Engineer: The target is a sigma-70 family RNA polymerase sigma factor from Burkholderiales.

Target sequence: MTNKTTQPSEWPADFELKLKPLWLSALAGDNAAYEQALGLLAQRLRGYFARRLRAMPSEVEDLVQETLMAIHVKRATYDKTYAVTAWILAIGKYKLIDFWRRHERTASLHVDINDVDEILVVHETEVGTEHDLSVLLQRLPAAQRTAIELTKLHGLTVKEAAKKTDTSVSAIKVNVHRGMKRLYELIKS

Starting minibinder: KKKKKKKKKKKAKRIRILIVLIEMALDTIDDFRKDDDDDDEDDKEFYRWFIDLLPELIKQLKKALQ

This is the structural model for those sequences.
């Protein structure tokens, strides 16, 4: 996972370097910079949501617009010591969870999503999370670690991860399952 | 004092990892809700395991935050 001072792995390596100067100029009153920044963000959020809403592609554009509105409303709360991309993605994740809550009236999800939203917002700013996860991941067999890193940290689809590792889609799914089960067992005690 | 510091550090690490596991479980549930990959019975059983896991992860996180 990302810490608050570095770019999330879900986005292109140079995106923070391109975005942050533009975003800071926008916050200082440069309307042209703001319009440009929102355009770049819309493109990245669209890709992010499209990957997560493959079953409901018609919902992607509305969710992008909702997220951009939330970013606009909350822009004064951005802390300049944090990566802009990490702050934006945090907002995007919460809008996605909120979307699922609104559309899960018949789902078997038995969790109070408000508790998850509150916890995720508060604890995404914790320093050391990427290090702590890395330490635990090193305790997993390599196939399980790689499957989790590619699909959950780097944002690859299961198909993309299977291609990158020259394994089957089923193998990636099994290794994510076993890896998450192992991680849970490591922290359960 | 050294024992207390180690216990507090272990608790903070556990909280951070629980949050990551919750995020991964939510992401996995979302991946398997998609229709184009969701016609395999093994996939449905795998998906259900993550749905059942999520409440337990949140319970553990709430306990750790007390």
């Amino acid at each position: 996972m990302t810490n608050k001072t570095t770019q999330p792995s879900e986005w292109p390596a140079d995106f923070e370097l391109k975005l942050k100067p533009l975003w800071l100029s926008a916050l200082a009153g440069d309307n042209a910079a703001y319009e440009q920044a929102l355009g770049l963000l819309a493109q990245r959020l669209r890709g992010y949501f499209a990957r997560r809403l493959r079953a409901m592609p018609s919902e992607v554009e509305d969710l992008v617009q909702e997220t951009l509105m939330a970013i606009h409303v909350k822009r004064a709360t951005y802390d300049k010591t944090y990566a802009v991309t990490a702050w934006i993605l945090a907002i995007g994740k919460y809008k996605l969870i909120d979307f699922w809550r609104r559309h899960e009236r018949t789902a078997s999800l038995h969790v109070d999503i408000n508790d998850v939203d509150e916890i995720l917002v508060v604890h995404e700013t914790e320093v050391g999370t990427e290090h702590d996860l890395s330490v635990l991941l090193q305790r997993l067999p390599a196939a399980q670690r790689t499957a989790i890193e590619l699909t959950k940290l780097h944002g690859l689809t299961v198909k993309e991860a299977a291609k990158k590792t020259d394994t089957s889609v089923s193998a990636i799914k099994v290794n994510v399952h076993r890896g998450m089960k192992r991680l849970y067992e490591l922290i359960k005690s | 004092k050294k024992k207390k510091k180690k216990k507090k550090k272990k608790k903070a690490k556990r909280i951070r990892i629980l949050i990551v596991l919750i995020e991964m479980a939510l992401d996995t549930i979302d991946d398997f809700r998609k229709d184009d990959d969701d016609d395999d019975e093994d996939d449905k059983e795998f998906y259900r395991w993550f749905i059942d896991l999520l409440p337990e992860l949140i319970k553990q996180l709430k306990k750790a935050l007390q």

Analyst: All structures and binding effects here are computed predictions, untested by experiment.

Engineer: Classify the effect of the binder substitution D35A on binding as increased, decreased or unchanged.

Analyst: Essentially unchanged, by prediction. Neither aspartate nor alanine at this loop position holds a lasting contact with the target. The pose shifts, bringing binder I29 against target I97 and parting binder I19 from target I119. The starting design remains the current lead.

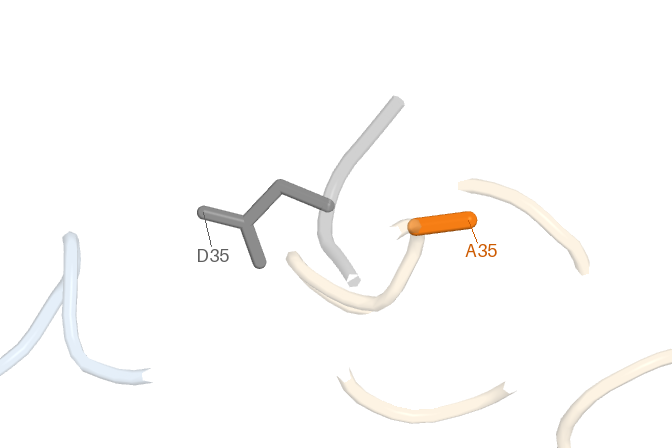
D35A with the old binder laid onto the new pose, colored like all close-ups with the old side chain gray, the new one orange and target residues blue, though none is near enough here. Here and below, any dashes link polar atoms that lie close in one sampled model; the discussion ignores those that don't recur across predictions.

Engineer: Does I17V reduce the binder's affinity for the target?

Analyst: No, predicted affinity stays about the same. This helix 1 isoleucine rests against target D132, L133, L136 and I187. Valine, one carbon smaller, loses L133 but keeps the others, which apparently suffices. The substitution is not kept.

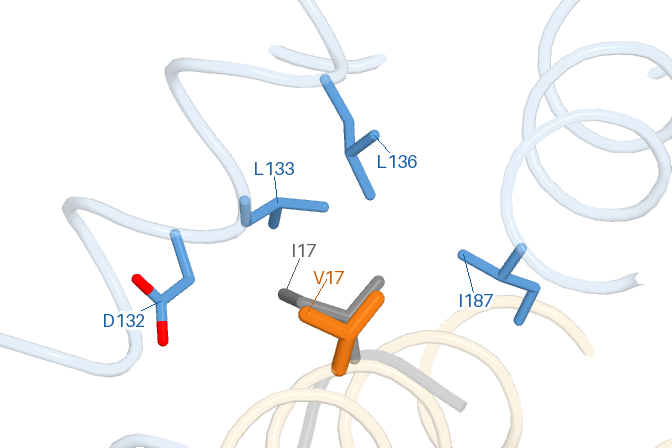
I17V with target D132, L133, L136 and I187.

Engineer: Tell me whether the Q60Y variant gains or loses affinity.

Analyst: It gains a great deal of predicted affinity and becomes the current lead. The residue's own contacts don't explain this: the helix 2 glutamine only grazes target Y184, and tyrosine has no persistent partner. The binder settles differently, placing its L18, T28 and F32 against target Y184, V176 and V158, respectively, while giving up some packing on target T129, I148 and H177. The benefit may come from that rearrangement.

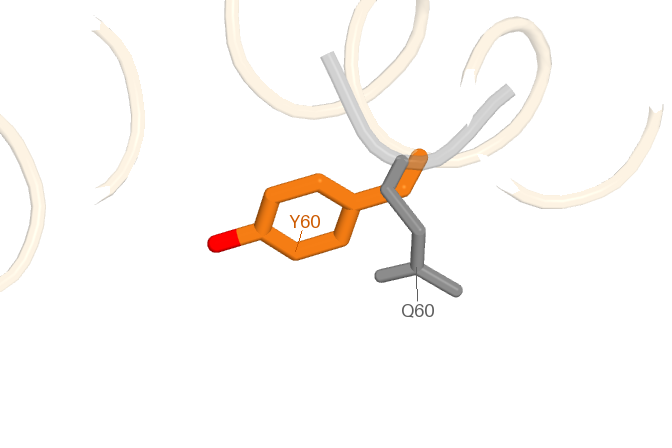
Q60Y with the old binder overlaid on the new pose and no target residue close enough to draw.

Engineer: Does F46Y improve complementarity at the interface?

Analyst: No, modeled binding worsens, so F46 stays. This helix 2 ring lies against target H177 and M180, whereas tyrosine meets K173 and H177. The pose moves, and binder L18 and F32 lose their new contacts with target Y184 and V158. A hydroxyl may be poorly suited to the nonpolar surface of the methionine.

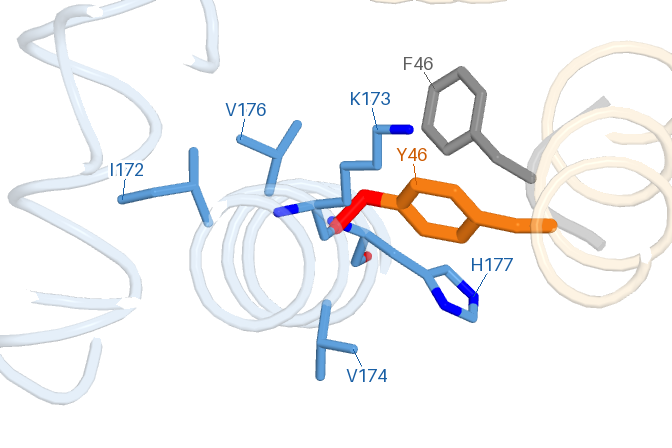
F46Y overlaid on the new pose, with target K173, V176 and H177 among the residues drawn.

Engineer: Any binding penalty from I17L?

Analyst: None; it's a predicted bonus, and L17 joins Y60 in the current lead. In the Q60Y pose, this helix 1 isoleucine touches target D132 and I187. Leucine also reaches L133. Elsewhere, binder V20 gains target M1 and binder L21 loses target I187. Since valine lost L133 without clear cost in the earlier design, that contact alone is an incomplete explanation. Leucine's different branching may simply fit this pose better.

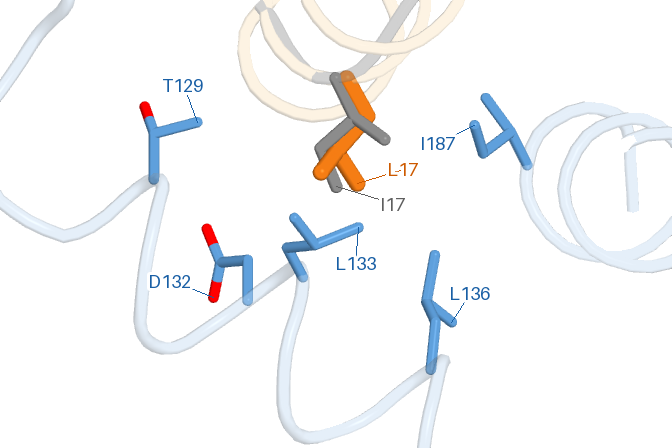
I17L overlaid on the new pose, with target T129, D132, L133, L136 and I187.

Engineer: Should F32Y be considered a gain-of-binding variant?

Analyst: No, it is predicted to be neutral and is not kept. The helix 1 phenylalanine sits against target V158, K173 and V176. Tyrosine leaves both valines, keeps K173 and hydrogen-bonds to H177. Polar contacts elsewhere are also exchanged, and the gains and losses seem to cancel.

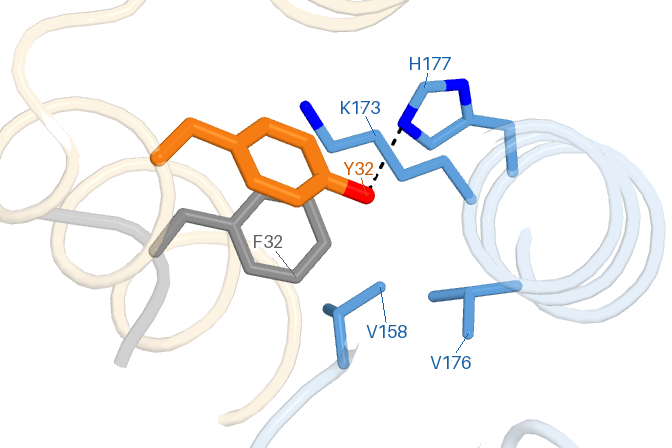
F32Y with target V158, K173, V176 and H177.

Engineer: Is binding increased, decreased or unchanged with I51L?

Analyst: About unchanged in the model, so I51 stays. This helix 2 position switches from packing against target L109 to packing against R101, apparently an even trade between side chains of equal size.

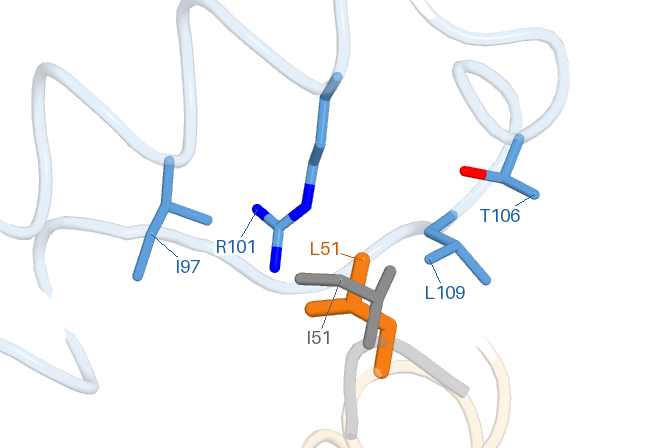
I51L with target I97, R101, T106 and L109.

Engineer: Does F50M reduce affinity?

Analyst: Yes, it reduces predicted affinity, and F50 is retained. In this pose, neither residue at this helix 2 position consistently touches the target. Yet binder I22 loses target L120, and binder M24 loses target L133 and M180. The rigid ring may support helix 1 in a way that flexible methionine cannot.

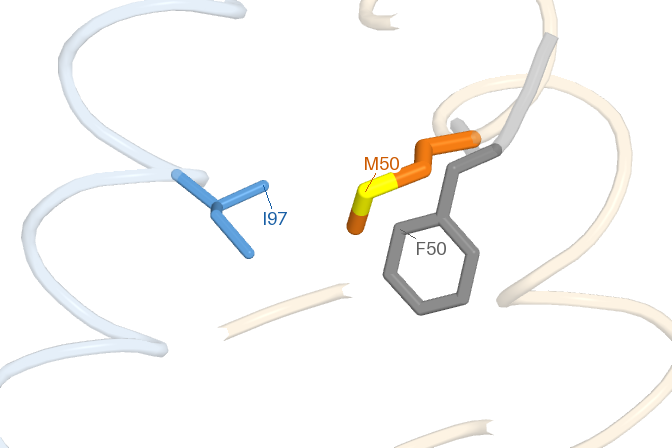
F50M with target I97.

Engineer: Does the K62E variant gain or lose affinity?

Analyst: It loses predicted affinity and is dropped. The helix 2 lysine forms a salt bridge with target D115, while glutamate finds no stable partner, plausibly because the two acids repel. The pose also shifts. Binder Y60 reaches target K188, but binder R16 loses its salt bridges to target E126 and D132.

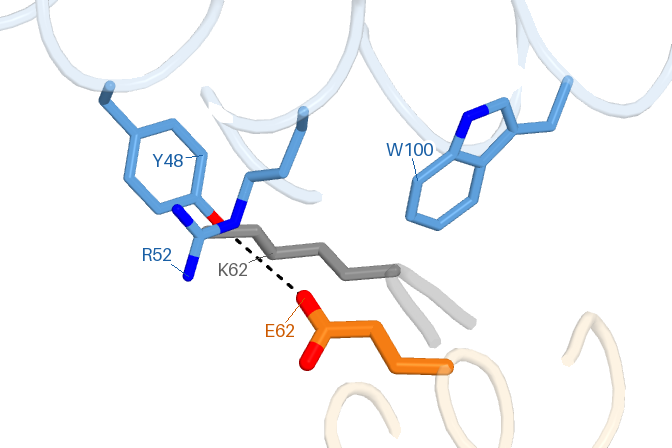
K62E overlaid on the new pose, with target Y48, R52 and W100.

Engineer: Does D40E improve the fit with the target?

Analyst: No, computed binding is about the same, and D40 stays. The loop aspartate pairs with target K173, and the longer glutamate lets that salt bridge go. It may be dispensable because other binder acids lie near the same lysine.

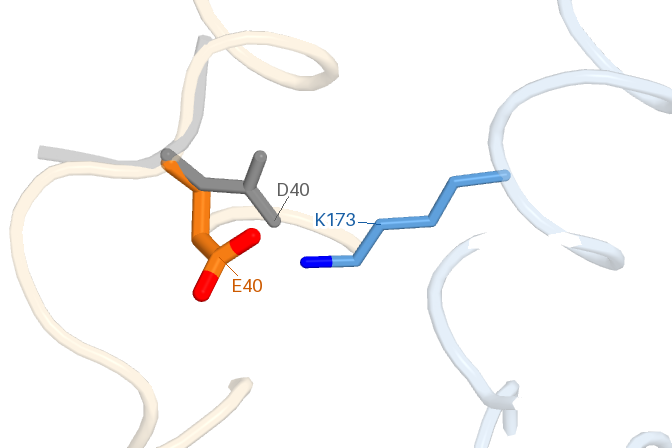
D40E with target K173.

Engineer: Is there a binding penalty from K13R?

Analyst: None is predicted, and no bonus either, so K13 stays. Both long, positive side chains reach from helix 1 to lie against target D132. Binder Y47 loses its contact with target E104 at no evident cost.

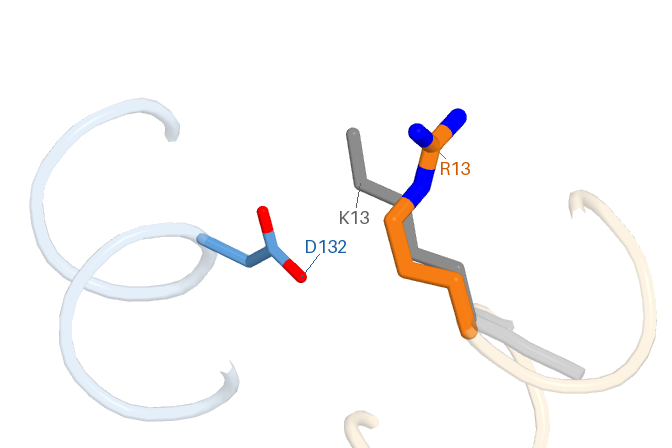
K13R with target D132.

Engineer: Does D36P count as a gain-of-binding variant?

Analyst: Yes, it gains predicted binding, and P36 enters the current lead. The loop aspartate forms a salt bridge with target R54, whereas proline only brushes V169 and K173. Binder D35 and D40 also lose their bridges to K173. In return, the backbone of binder F32 hydrogen-bonds to that lysine, and binder D35 settles against target V158 and bonds to its backbone. Proline restricts the chain and may favor a loop shape that makes these contacts.

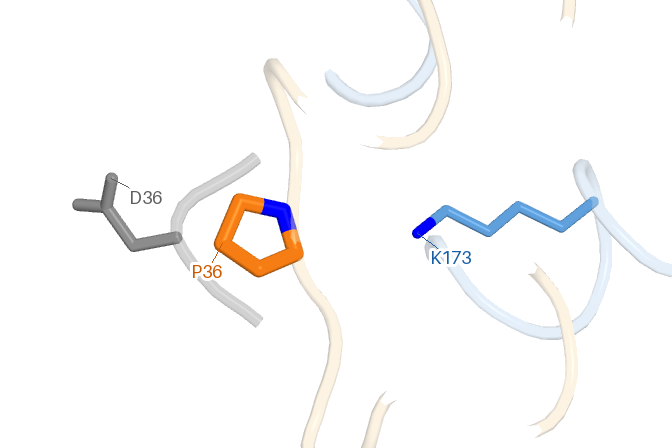
D36P overlaid on the new pose, with target K173.

Engineer: How would you classify the effect of Y47F on binding?

Analyst: Decreased, by prediction, so Y47 stays. The helix 2 tyrosine rests on target I97 and W100 and hydrogen-bonds to the backbone of R101. Phenylalanine touches W100, R101, E104 and T106 but lacks that bond. The pose shifts, giving binder E23 new partners while binder I29, L57 and I58 lose packing. The hydroxyl probably helps position the binder.

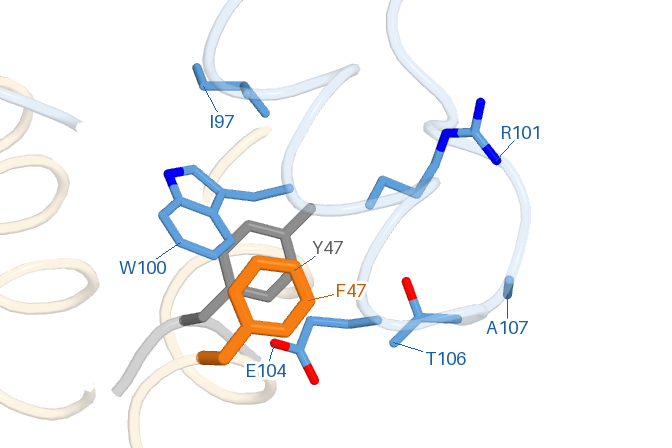
Y47F with target I97, W100, R101, E104, T106 and A107.

Engineer: Does K4P lower affinity for the target?

Analyst: No, it leaves predicted affinity about as it is, and it is not kept. Neither residue engages the target. Proline usually disrupts helices, but it may be tolerated this near the start of helix 1.

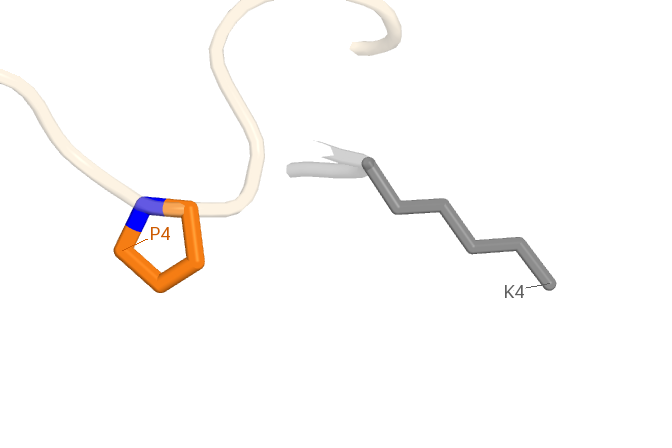
K4P overlaid on the new pose, with no target residue near enough to show.

Engineer: Tell me whether T28S gains or loses affinity.

Analyst: It suffers a large predicted loss, so T28 stays. Both side chains hydrogen-bond from helix 1 to target K152, but serine lacks threonine's methyl group. The binder repositions: its F32 loses packing on target V176 and the backbone bond to K173, and its D35 loses the bond to target V158. New packing by binder L17 and D43 evidently doesn't compensate. The methyl may help seat this end of the helix.

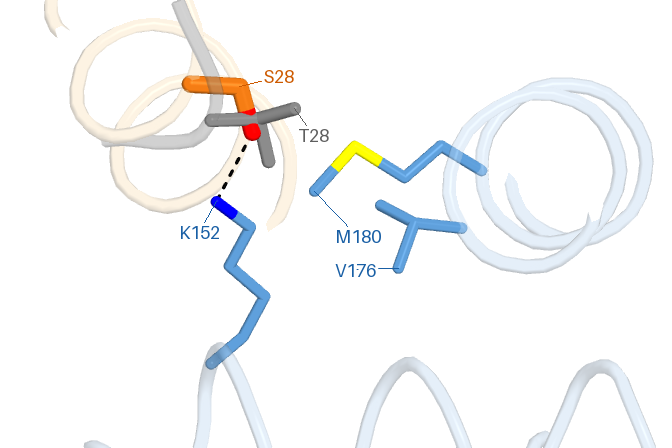
T28S overlaid on the new pose, with target K152, V176 and M180.

Engineer: Does E56L improve complementarity?

Analyst: No, modeled binding is about unchanged, and E56 stays. The helix 2 glutamate only skims target Y184, and leucine makes no lasting contact, so the added hydrophobic surface seems to go unused.

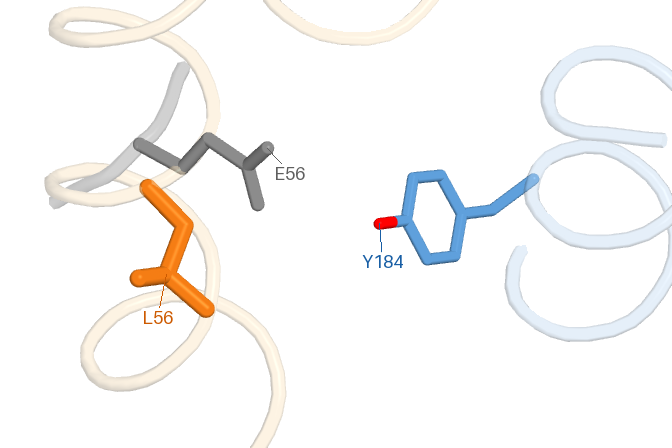
E56L with target Y184.

Engineer: Any binding penalty from D31E?

Analyst: Yes, a predicted penalty, so D31 stays. Both acids form a salt bridge from helix 1 to target K152. Glutamate also reaches target V158 and bonds to its backbone, while binder D35 loses its own bond there and binder F32 loses its bond to target K173 and its packing on V176. Despite new contacts elsewhere, the longer side chain may displace a better arrangement.

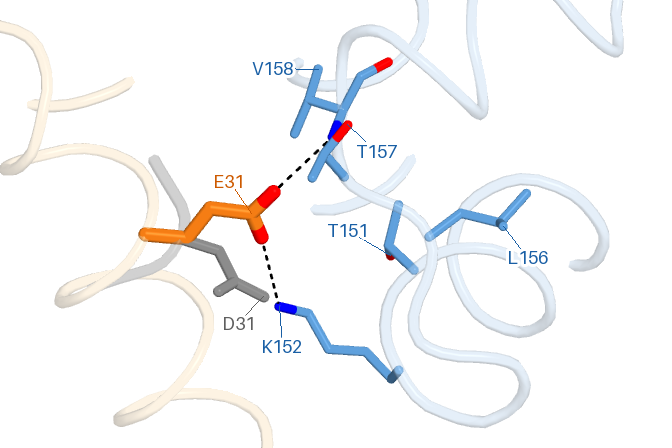
D31E with target T151, K152, L156, T157 and V158.

Engineer: Which design is best overall?

Analyst: The one carrying Q60Y, I17L and D36P. It is predicted to bind far better than the starting design, with a confidently modeled interface.

Final sequence: KKKKKKKKKKKAKRIRLLIVLIEMALDTIDDFRKDPDDDDEDDKEFYRWFIDLLPELIKYLKKALQ

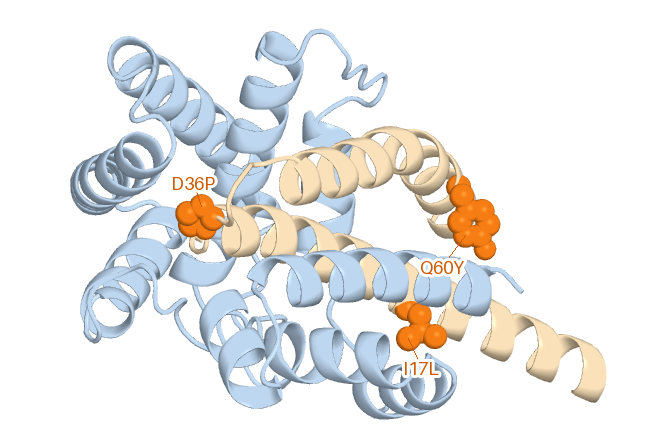
The whole final complex, with the target pale blue, the binder pale orange and side chains that differ from the start as orange spheres.

Engineer: What does this target want from a binder?

Analyst: The predictions favor nonpolar packing along both helices. On the binder, that means leucine at 17 against target L133 and I187, an aromatic ring at 32 near target K173, and phenylalanine at 46 against target H177 and M180. The favored polar anchors are threonine at 28 and the short aspartate at 31 for target K152, tyrosine at 47 for the backbone of target R101, and a positive side chain at 62 for target D115. Binder P36, F50 and Y60 are also favored despite little direct contact, perhaps because they shape the binder and its pose.

The predictions argue against reversing the charge at 62, removing the methyl at 28 or the hydroxyl at 47, adding a hydroxyl at 46, lengthening the acid at 31, or replacing the ring at 50 with methionine. Even a conservative substitution that keeps its own hydrogen bond or salt bridge can weaken predicted binding while its neighbors lose their contacts.